# Substitutions in a minibinder against dihydrofolate reductase

The target is dihydrofolate reductase from Bacteroidota.

Target sequence: MPTPKVFLYISMSLDGFIATEDDDLSWLDAMMVEGEDYNYGEIMARTGSYVVGRKTYDKVVEMVGEFPQRKNFPCYVITRQKLPNEDNLTFHGGDVEALVNRLKKEGRGDIYCDGGSQVVKLFMEADLIDEYIISIVPALLGSGKRLFSGGATPGSIRLIKQEHFKSGLVQLRYKRLKKEL

Starting binder: MSAAQRRRKGEVFREVIFLALYVYNLAWFALYQAPKGDVEKRAKLREAKRELFRLRRRAKAEQATDGDDSELLRIFAEVQEVHRQVRALMDQ

Modelled complex:
Amino acid sequence: MPTPKVFLYISMSLDGFIATEDDDLSWLDAMMVEGEDYNYGEIMARTGSYVVGRKTYDKVVEMVGEFPQRKNFPCYVITRQKLPNEDNLTFHGGDVEALVNRLKKEGRGDIYCDGGSQVVKLFMEADLIDEYIISIVPALLGSGKRLFSGGATPGSIRLIKQEHFKSGLVQLRYKRLKKEL
Amino acid sequence: MSAAQRRRKGEVFREVIFLALYVYNLAWFALYQAPKGDVEKRAKLREAKRELFRLRRRAKAEQATDGDDSELLRIFAEVQEVHRQVRALMDQ
């Protein structure tokens, strides 16, 4: 039984941003190419639990009227606000290391770290990410929210796989090389 | 159309595009899970994806007009209906 891995699966512009300041999504629209899923099916199939930031959670609920991911696996919304938990949906404070340690012991499958930038920052500061699956969109945003905003624990990563897609998107997979013991 | 009205129309357009992409990814996941022998479900999921492309094209054309946000709101509701259809197929 393999130990669950924490993975980051996220898109960024070539110049390192995951969102514009004004939430214009037209830079991502060109990636909606018939026949291209950018491995989303594989990512969802490996996921045993899902961790997301409050702003992303709120956007999904605003648009969809619910948070449907909780029907697939346990979901954890990172927020400092005290909110009542719901079925398969937990509002968790900022101690992401404690959360990840518990989820690894439960062994439900891999832990999908979604955005936004604040959640990624928390995970990287605690050196929790085992695999980085980064989709580089062929766009320059010039400004916005950075995927990598500092504070990461220094260390080495090893390239596992790279792919390019007809859309011009390049997906890179890196494994985090941690001190083993 | 006022500056505020243009900003509101742009916001609705971005929401349409975001939801269309969200539902498109969901339809891909549903296809990944659907048995290869379930020809009817797979065909309906592929049609849902094609409808999302048509709705995206309509939204982009409407955004280029001087009209208000009312057509974009109608397109948004159509994307929501595709979402419901994909969800129903996933629950089978």

All structures and binding effects described here are predicted by computation, not measured in a laboratory.

## Trial 1: L21W

Problem: L21, on the binder's first helix, rests against target M32. Does L21W make this a better binder?

Solution: No, predicted binding is about the same, and the starting design remains the parent, the best so far on which each trial builds. W21 only grazes target L28 and M32, so the larger ring apparently adds no useful packing.

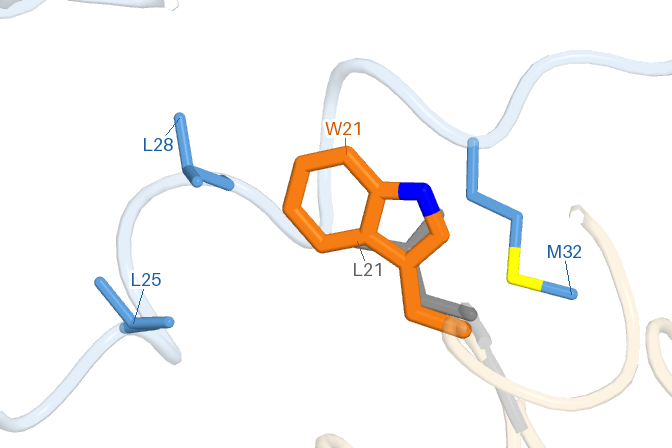
L21W with target L25, L28 and M32, showing the old side chain in gray, the new one in orange and target residues in blue. Only one of the repeated predictions is pictured each time, with dashes for its possible hydrogen bonds; the description keeps to bonds found in a majority of the models.

## Trial 2: L19Y and Y24F

Problem: On helix 1, binder L19 brushes target M63 and V64, while Y24 lies against target M32 and hydrogen-bonds to the V33 backbone. What verdict describes the predicted effect of L19Y with Y24F?

Solution: Decline. The parent stays. The variant cannot be placed reliably on the target, so contacts offer no explanation. Losing the hydroxyl at position 24 or crowding position 19 could be responsible.

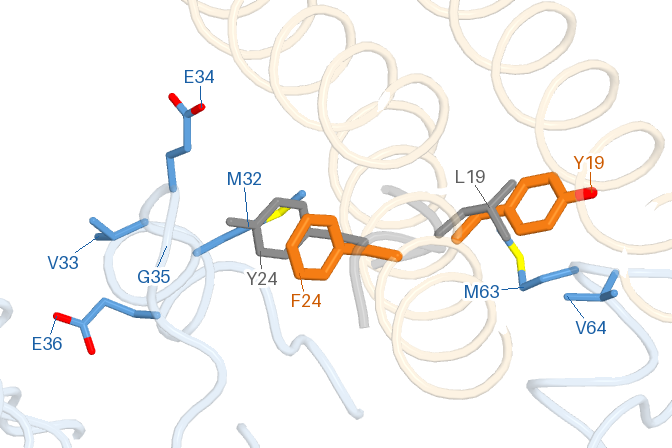
Y24F and L19Y with target M32 through E36, M63 and V64.

## Trial 3: I17D and F76Y

Problem: Binder I17, on helix 1, touches target D29, and F76, on helix 3, meets target M63. Would I17D with F76Y strengthen the binder's grip?

Solution: No, the predicted grip weakens, and neither substitution is kept. No dependable bound structure emerges. Aspartate might repel target D29, and a hydroxyl might be unwelcome beside the nonpolar M63, but the effects cannot be separated.

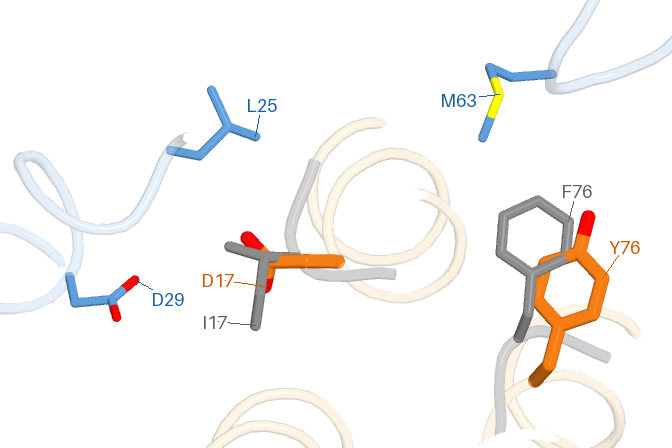
I17D and F76Y with target L25, D29 and M63.

## Trial 4: L52E

Problem: Binder L52, on helix 2, just reaches target M32. Would L52E be a gain or a loss for binding?

Solution: Neither one, as modelled, so the parent stands. E52 makes no lasting target contact. Binder R14 gains a salt bridge to target D22 and R50 meets target E34, while binder I17 and F53 lose some packing. These shifts may offset each other.

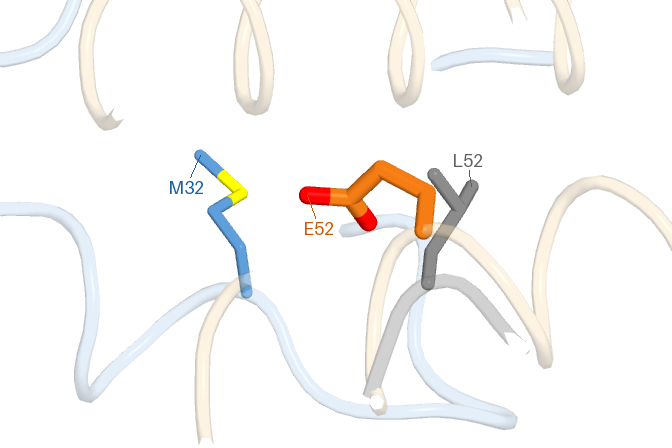
L52E with target M32.

## Trial 5: Y22T and W28R

Problem: On helix 1, binder Y22 sits against target V64 and P68, and W28 covers the target loop at G35, E36 and D37. Does Y22T with W28R compromise binding?

Solution: No, predicted binding is intact but no better, and the parent is unchanged. T22 only skims target V64, while R28 hydrogen-bonds to the target's D37 backbone and leans on Y40. Binder Y24 loses its bond to target V33. Either both rings are dispensable, or the new contacts compensate for the lost ones.

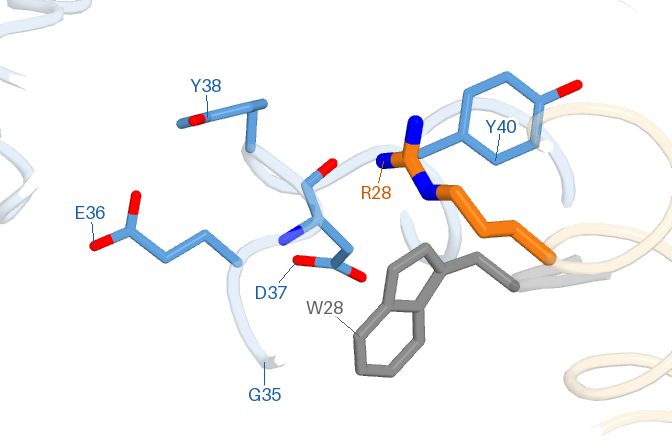
W28R with target G35 through Y38 and Y40.

## Trial 6: I17V

Problem: Binder I17 lies against target D29. In your view, is I17V a gain or a loss for binding?

Solution: Seemingly neither; the prediction is a wash, and I17 stays. V17 touches target S26 instead, and binder W28 adds a hydrogen bond to the target's E36 backbone. A slightly smaller nonpolar side chain appears acceptable here.

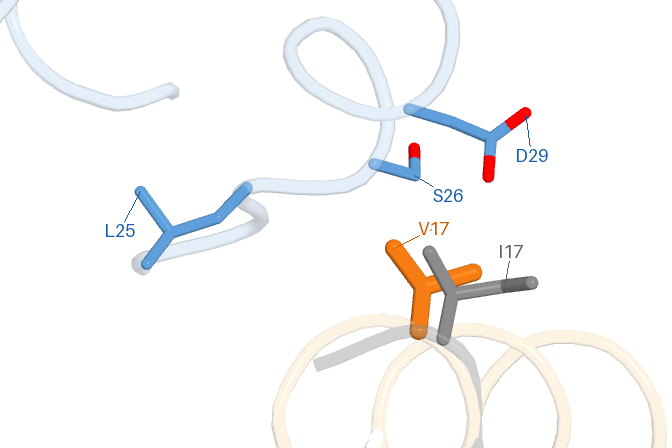
I17V with target L25, S26 and D29.

## Trial 7: H83Y

Problem: Binder H83, on helix 3, contacts target V64. Does H83Y make this a better binder?

Solution: Yes, it is predicted to be far better, and it becomes the parent. Y83 keeps target V64, extends onto E66 and P68, and hydrogen-bonds to E66. The longer ring and its hydroxyl probably suit this junction of helix and loop, which offers both nonpolar surface and a hydrogen-bond partner. The gain comes even though binder R87 loses its salt bridge to target E66 and Y22 leaves target V64.

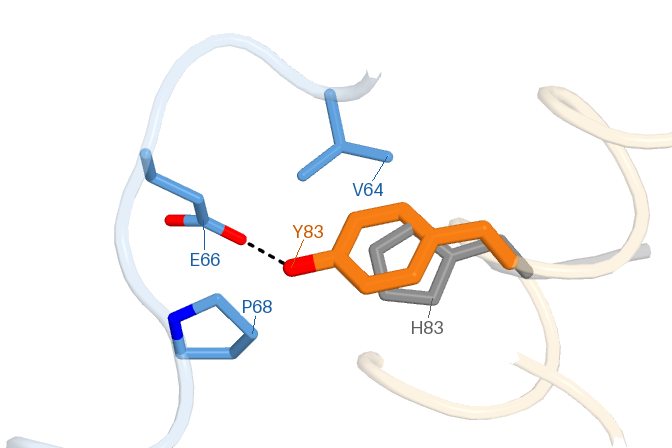
H83Y with target V64, E66 and P68.

## Trial 8: Y22Q and R87F

Problem: Binder Y22 now rests on target V60 and P68, while R87, on helix 3, sits near the like-charged target K71. What verdict describes the predicted effect of Y22Q with R87F?

Solution: Decline. The pair is dropped. F87 settles against target E66, P68 and K71, but Q22 only brushes V60 and Q69, and binder F29 and Y32 each lose some packing. Removing the Y22 ring may contribute, though it is unlikely to be the whole explanation, since the variant containing Y22T holds level.

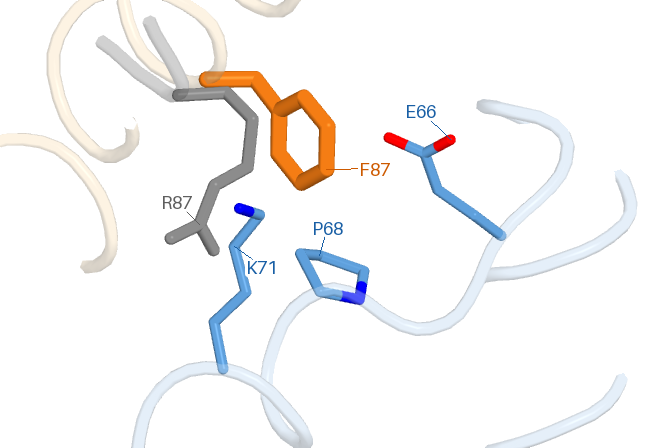
R87F with target E66, P68 and K71.

## Trial 9: W28N and M90Q

Problem: Binder W28 spans target G35, E36 and D37, while M90, on helix 3, grazes target N72. Would W28N with M90Q strengthen the grip?

Solution: Yes, it greatly strengthens predicted binding, and this variant becomes the parent. N28 contacts target D37, and Q90 still only grazes N72. Binder F29 gains target F73, and R87 regains its salt bridge to target E66. A small polar residue may suit the acidic loop and let neighbouring side chains settle, but neither substitution can be credited alone.

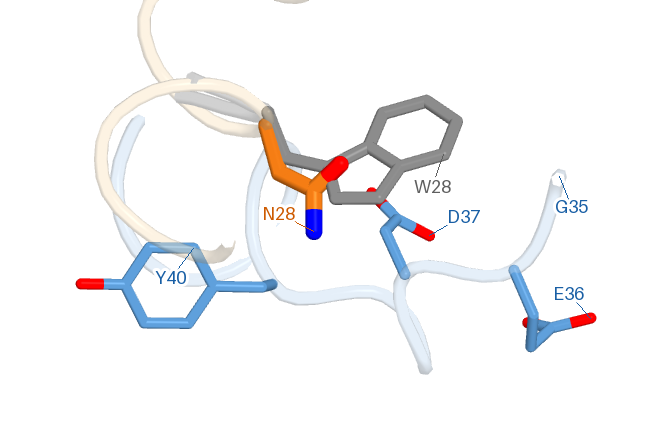
W28N with target G35, E36, D37 and Y40.

## Trial 10: Y24Q and F53R

Problem: Binder Y24 touches target M32 and hydrogen-bonds to the V33 and E36 backbone. Binder F53, on helix 2, covers target M32, V33 and E34. Would Y24Q with F53R be a gain or a loss?

Solution: A predicted gain, and both substitutions join the parent. Q24 keeps target M32 without the backbone bonds, and R53 only skims M32 and E34. Elsewhere, binder F13 reaches target S26 and R14 bonds to the target's D22 backbone, while binder I17, F18 and R56 give up contacts. The sparser local contacts do not explain the gain; added positive charge near an acidic loop, or a shift in seating, might.

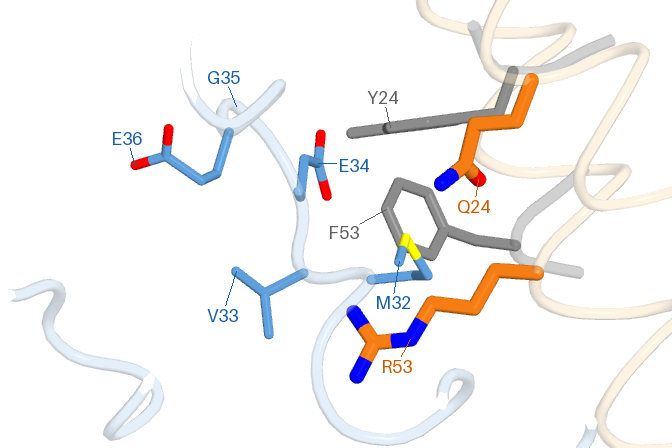
Y24Q and F53R with target M32 through E36.

## Trial 11: F29L and Y32A

Problem: On helix 1, binder F29 nestles among target Y40, G41, M44, A45, N72 and F73, and Y32 lies along target G41, E42 and A45. Does F29L with Y32A compromise binding?

Solution: No, computed binding is about the same, and the parent stays. L29 retains target M44, N72 and F73, while A32 touches only G41. Leucine may preserve the nonpolar packing that matters most, with the ring at position 32 adding little.

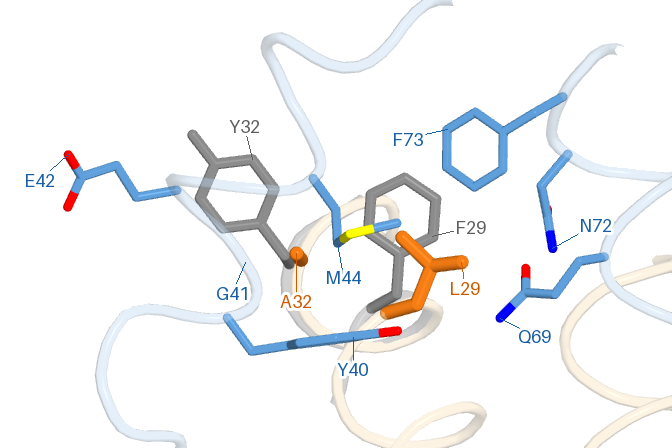
F29L and Y32A with target Y40, G41, E42, M44, N72 and F73.

## Trial 12: R14K and Y32W

Problem: Binder R14, on helix 1, touches target D22 and D24, forming a salt bridge and a backbone hydrogen bond with D22. Binder Y32 meets target G41, E42 and A45. Would you call R14K with Y32W a gain or a loss?

Solution: Seemingly neither, by prediction, so the parent is retained. Both new residues reproduce the old contacts, probably because lysine preserves the positive charge and tryptophan the aromatic face.

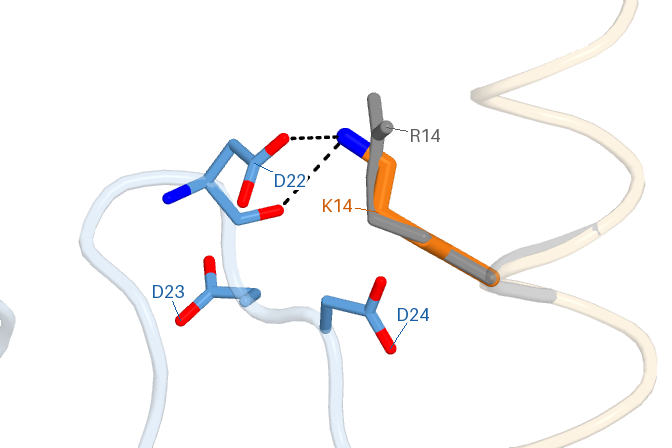
R14K with target D22, D23 and D24.

## Trial 13: R50L

Problem: Binder R50, on helix 2, lies against target E34 and forms a salt bridge with it. Does R50L make this a better binder?

Solution: No, it is predicted to be about the same, and R50 stays. L50 still touches target E34 without the charge pairing, and binder L21 picks up target L25. The salt bridge seems to contribute little, as is common when water competes for the charges.

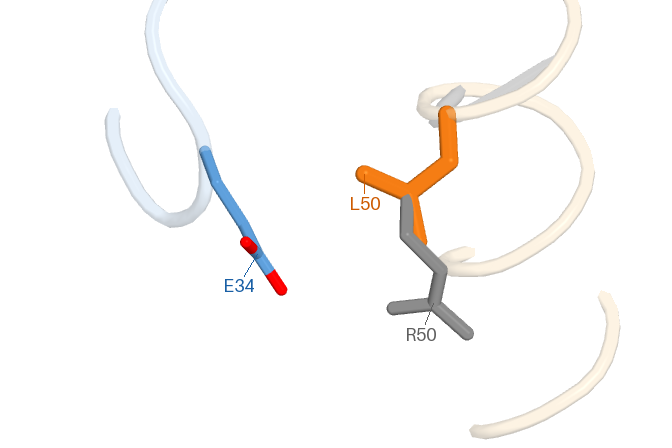
R50L with target E34.

## Trial 14: R50N and Y83I

Problem: Binder R50 pairs with target E34, while Y83 covers target V64, E66 and P68 and hydrogen-bonds to E66. What verdict describes the predicted effect of R50N with Y83I?

Solution: Decline. Neither is carried forward. N50 scarcely reaches target E34, and I83 keeps only V64. Binder L19 also loses target V64, although Q90 gains a hydrogen bond to target N72. Losing tyrosine is the likelier cause, given the results for H83Y and R50L, but R50N is not tested alone.

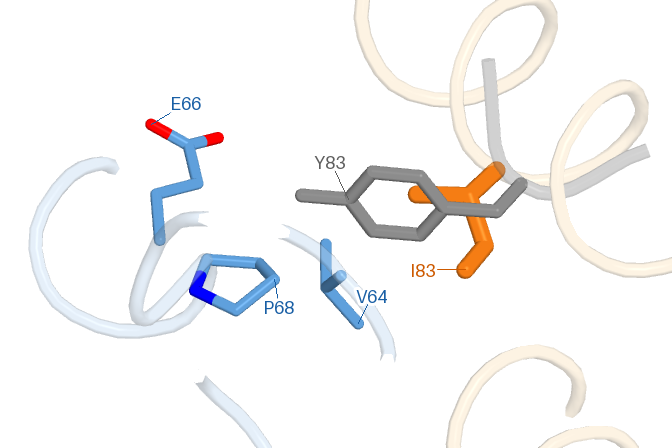
Y83I with target V64, E66 and P68.

## Trial 15: R50K

Problem: Binder R50 meets target E34 through both packing and charge. Would R50K strengthen the grip?

Solution: No, predicted binding stays roughly where it is, and the parent stands. K50 keeps the salt bridge but loses the packing. Together with R50L, this suggests that neither interaction is individually essential.

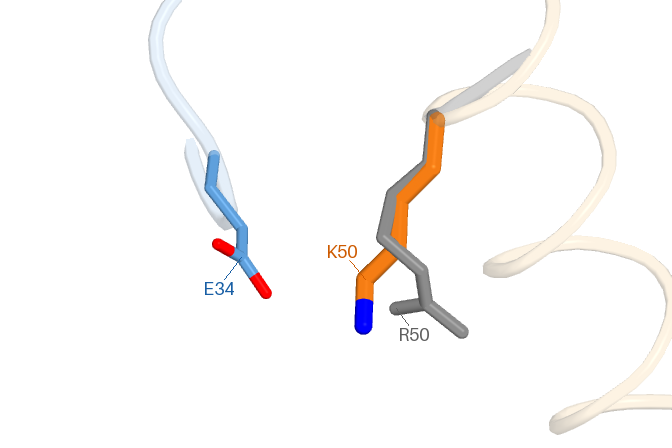
R50K with target E34.

## Trial 16: F29M and F76A

Problem: Binder F29 contacts target Y40, G41, M44, A45, N72 and F73, and F76 rests on target M63. Would F29M with F76A be a gain or a loss?

Solution: A predicted loss, so the parent is kept. M29 holds target Y40, M44, N72 and F73, but A76 has no stable target contact, and binder E15 comes near the like-charged target E62. Because the variant containing F29L holds level, lost packing at position 76 is the likelier cause, though methionine may contribute.

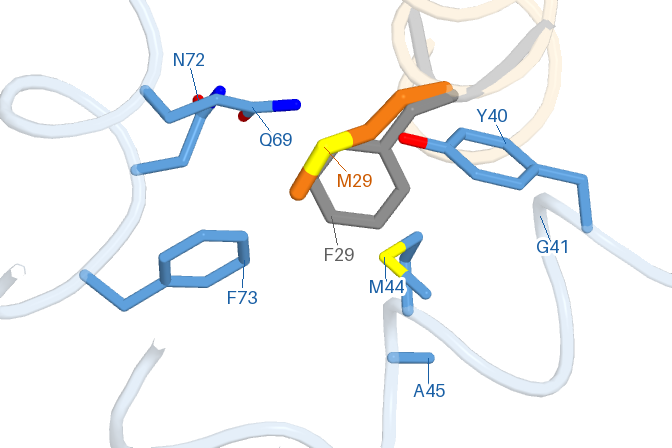
F29M with target Y40, G41, M44, A45, N72 and F73.

## The resulting design

The best design comes from trial 10 and carries Y24Q, W28N, F53R, H83Y and M90Q. It is predicted to bind far better than the start, with a confidently modelled interface.

Final binder: MSAAQRRRKGEVFREVIFLALYVQNLANFALYQAPKGDVEKRAKLREAKRELRRLRRRAKAEQATDGDDSELLRIFAEVQEVYRQVRALQDQ

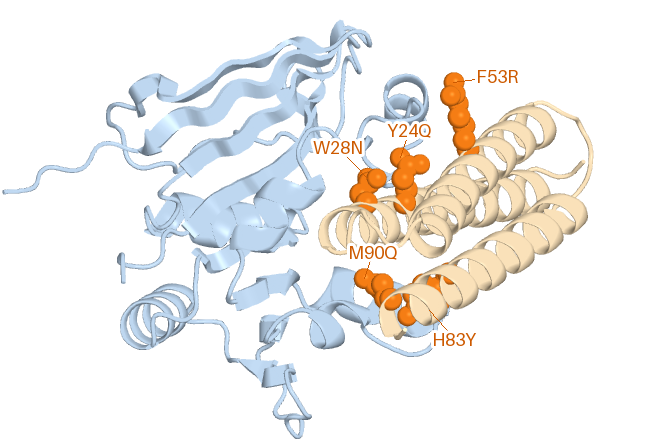
The whole final complex, with the target in pale blue, the binder in pale orange and side chains that differ from the start as orange spheres.

## What this target wants from a binder

The predictions most clearly favor tyrosine at binder position 83, where it lies across target V64, E66 and P68 and hydrogen-bonds to E66. Nearby, binder F18, L19 and F76 supply nonpolar packing around target M63. Binder position 29 fills the patch around target M44 and F73, where phenylalanine or leucine appears to serve.

Along the target's acidic stretch from D22 to D37, the favored design is largely polar or positive. Binder R14 pairs with target D22, as lysine also can, and binder R56 and K60 pair with target D29. The predictions prefer Q24 with R53, and N28 with the distant Q90, over the original aromatic residues and methionine, though only as pairs. Binder positions 21, 32, 50 and 52 appear tolerant of the substitutions tried.

The predictions argue against histidine or isoleucine at binder position 83. Less certainly, because the evidence comes from paired substitutions, they also disfavor replacing F76, putting an acid at position 17, and combining L19Y with Y24F or Y22Q with R87F.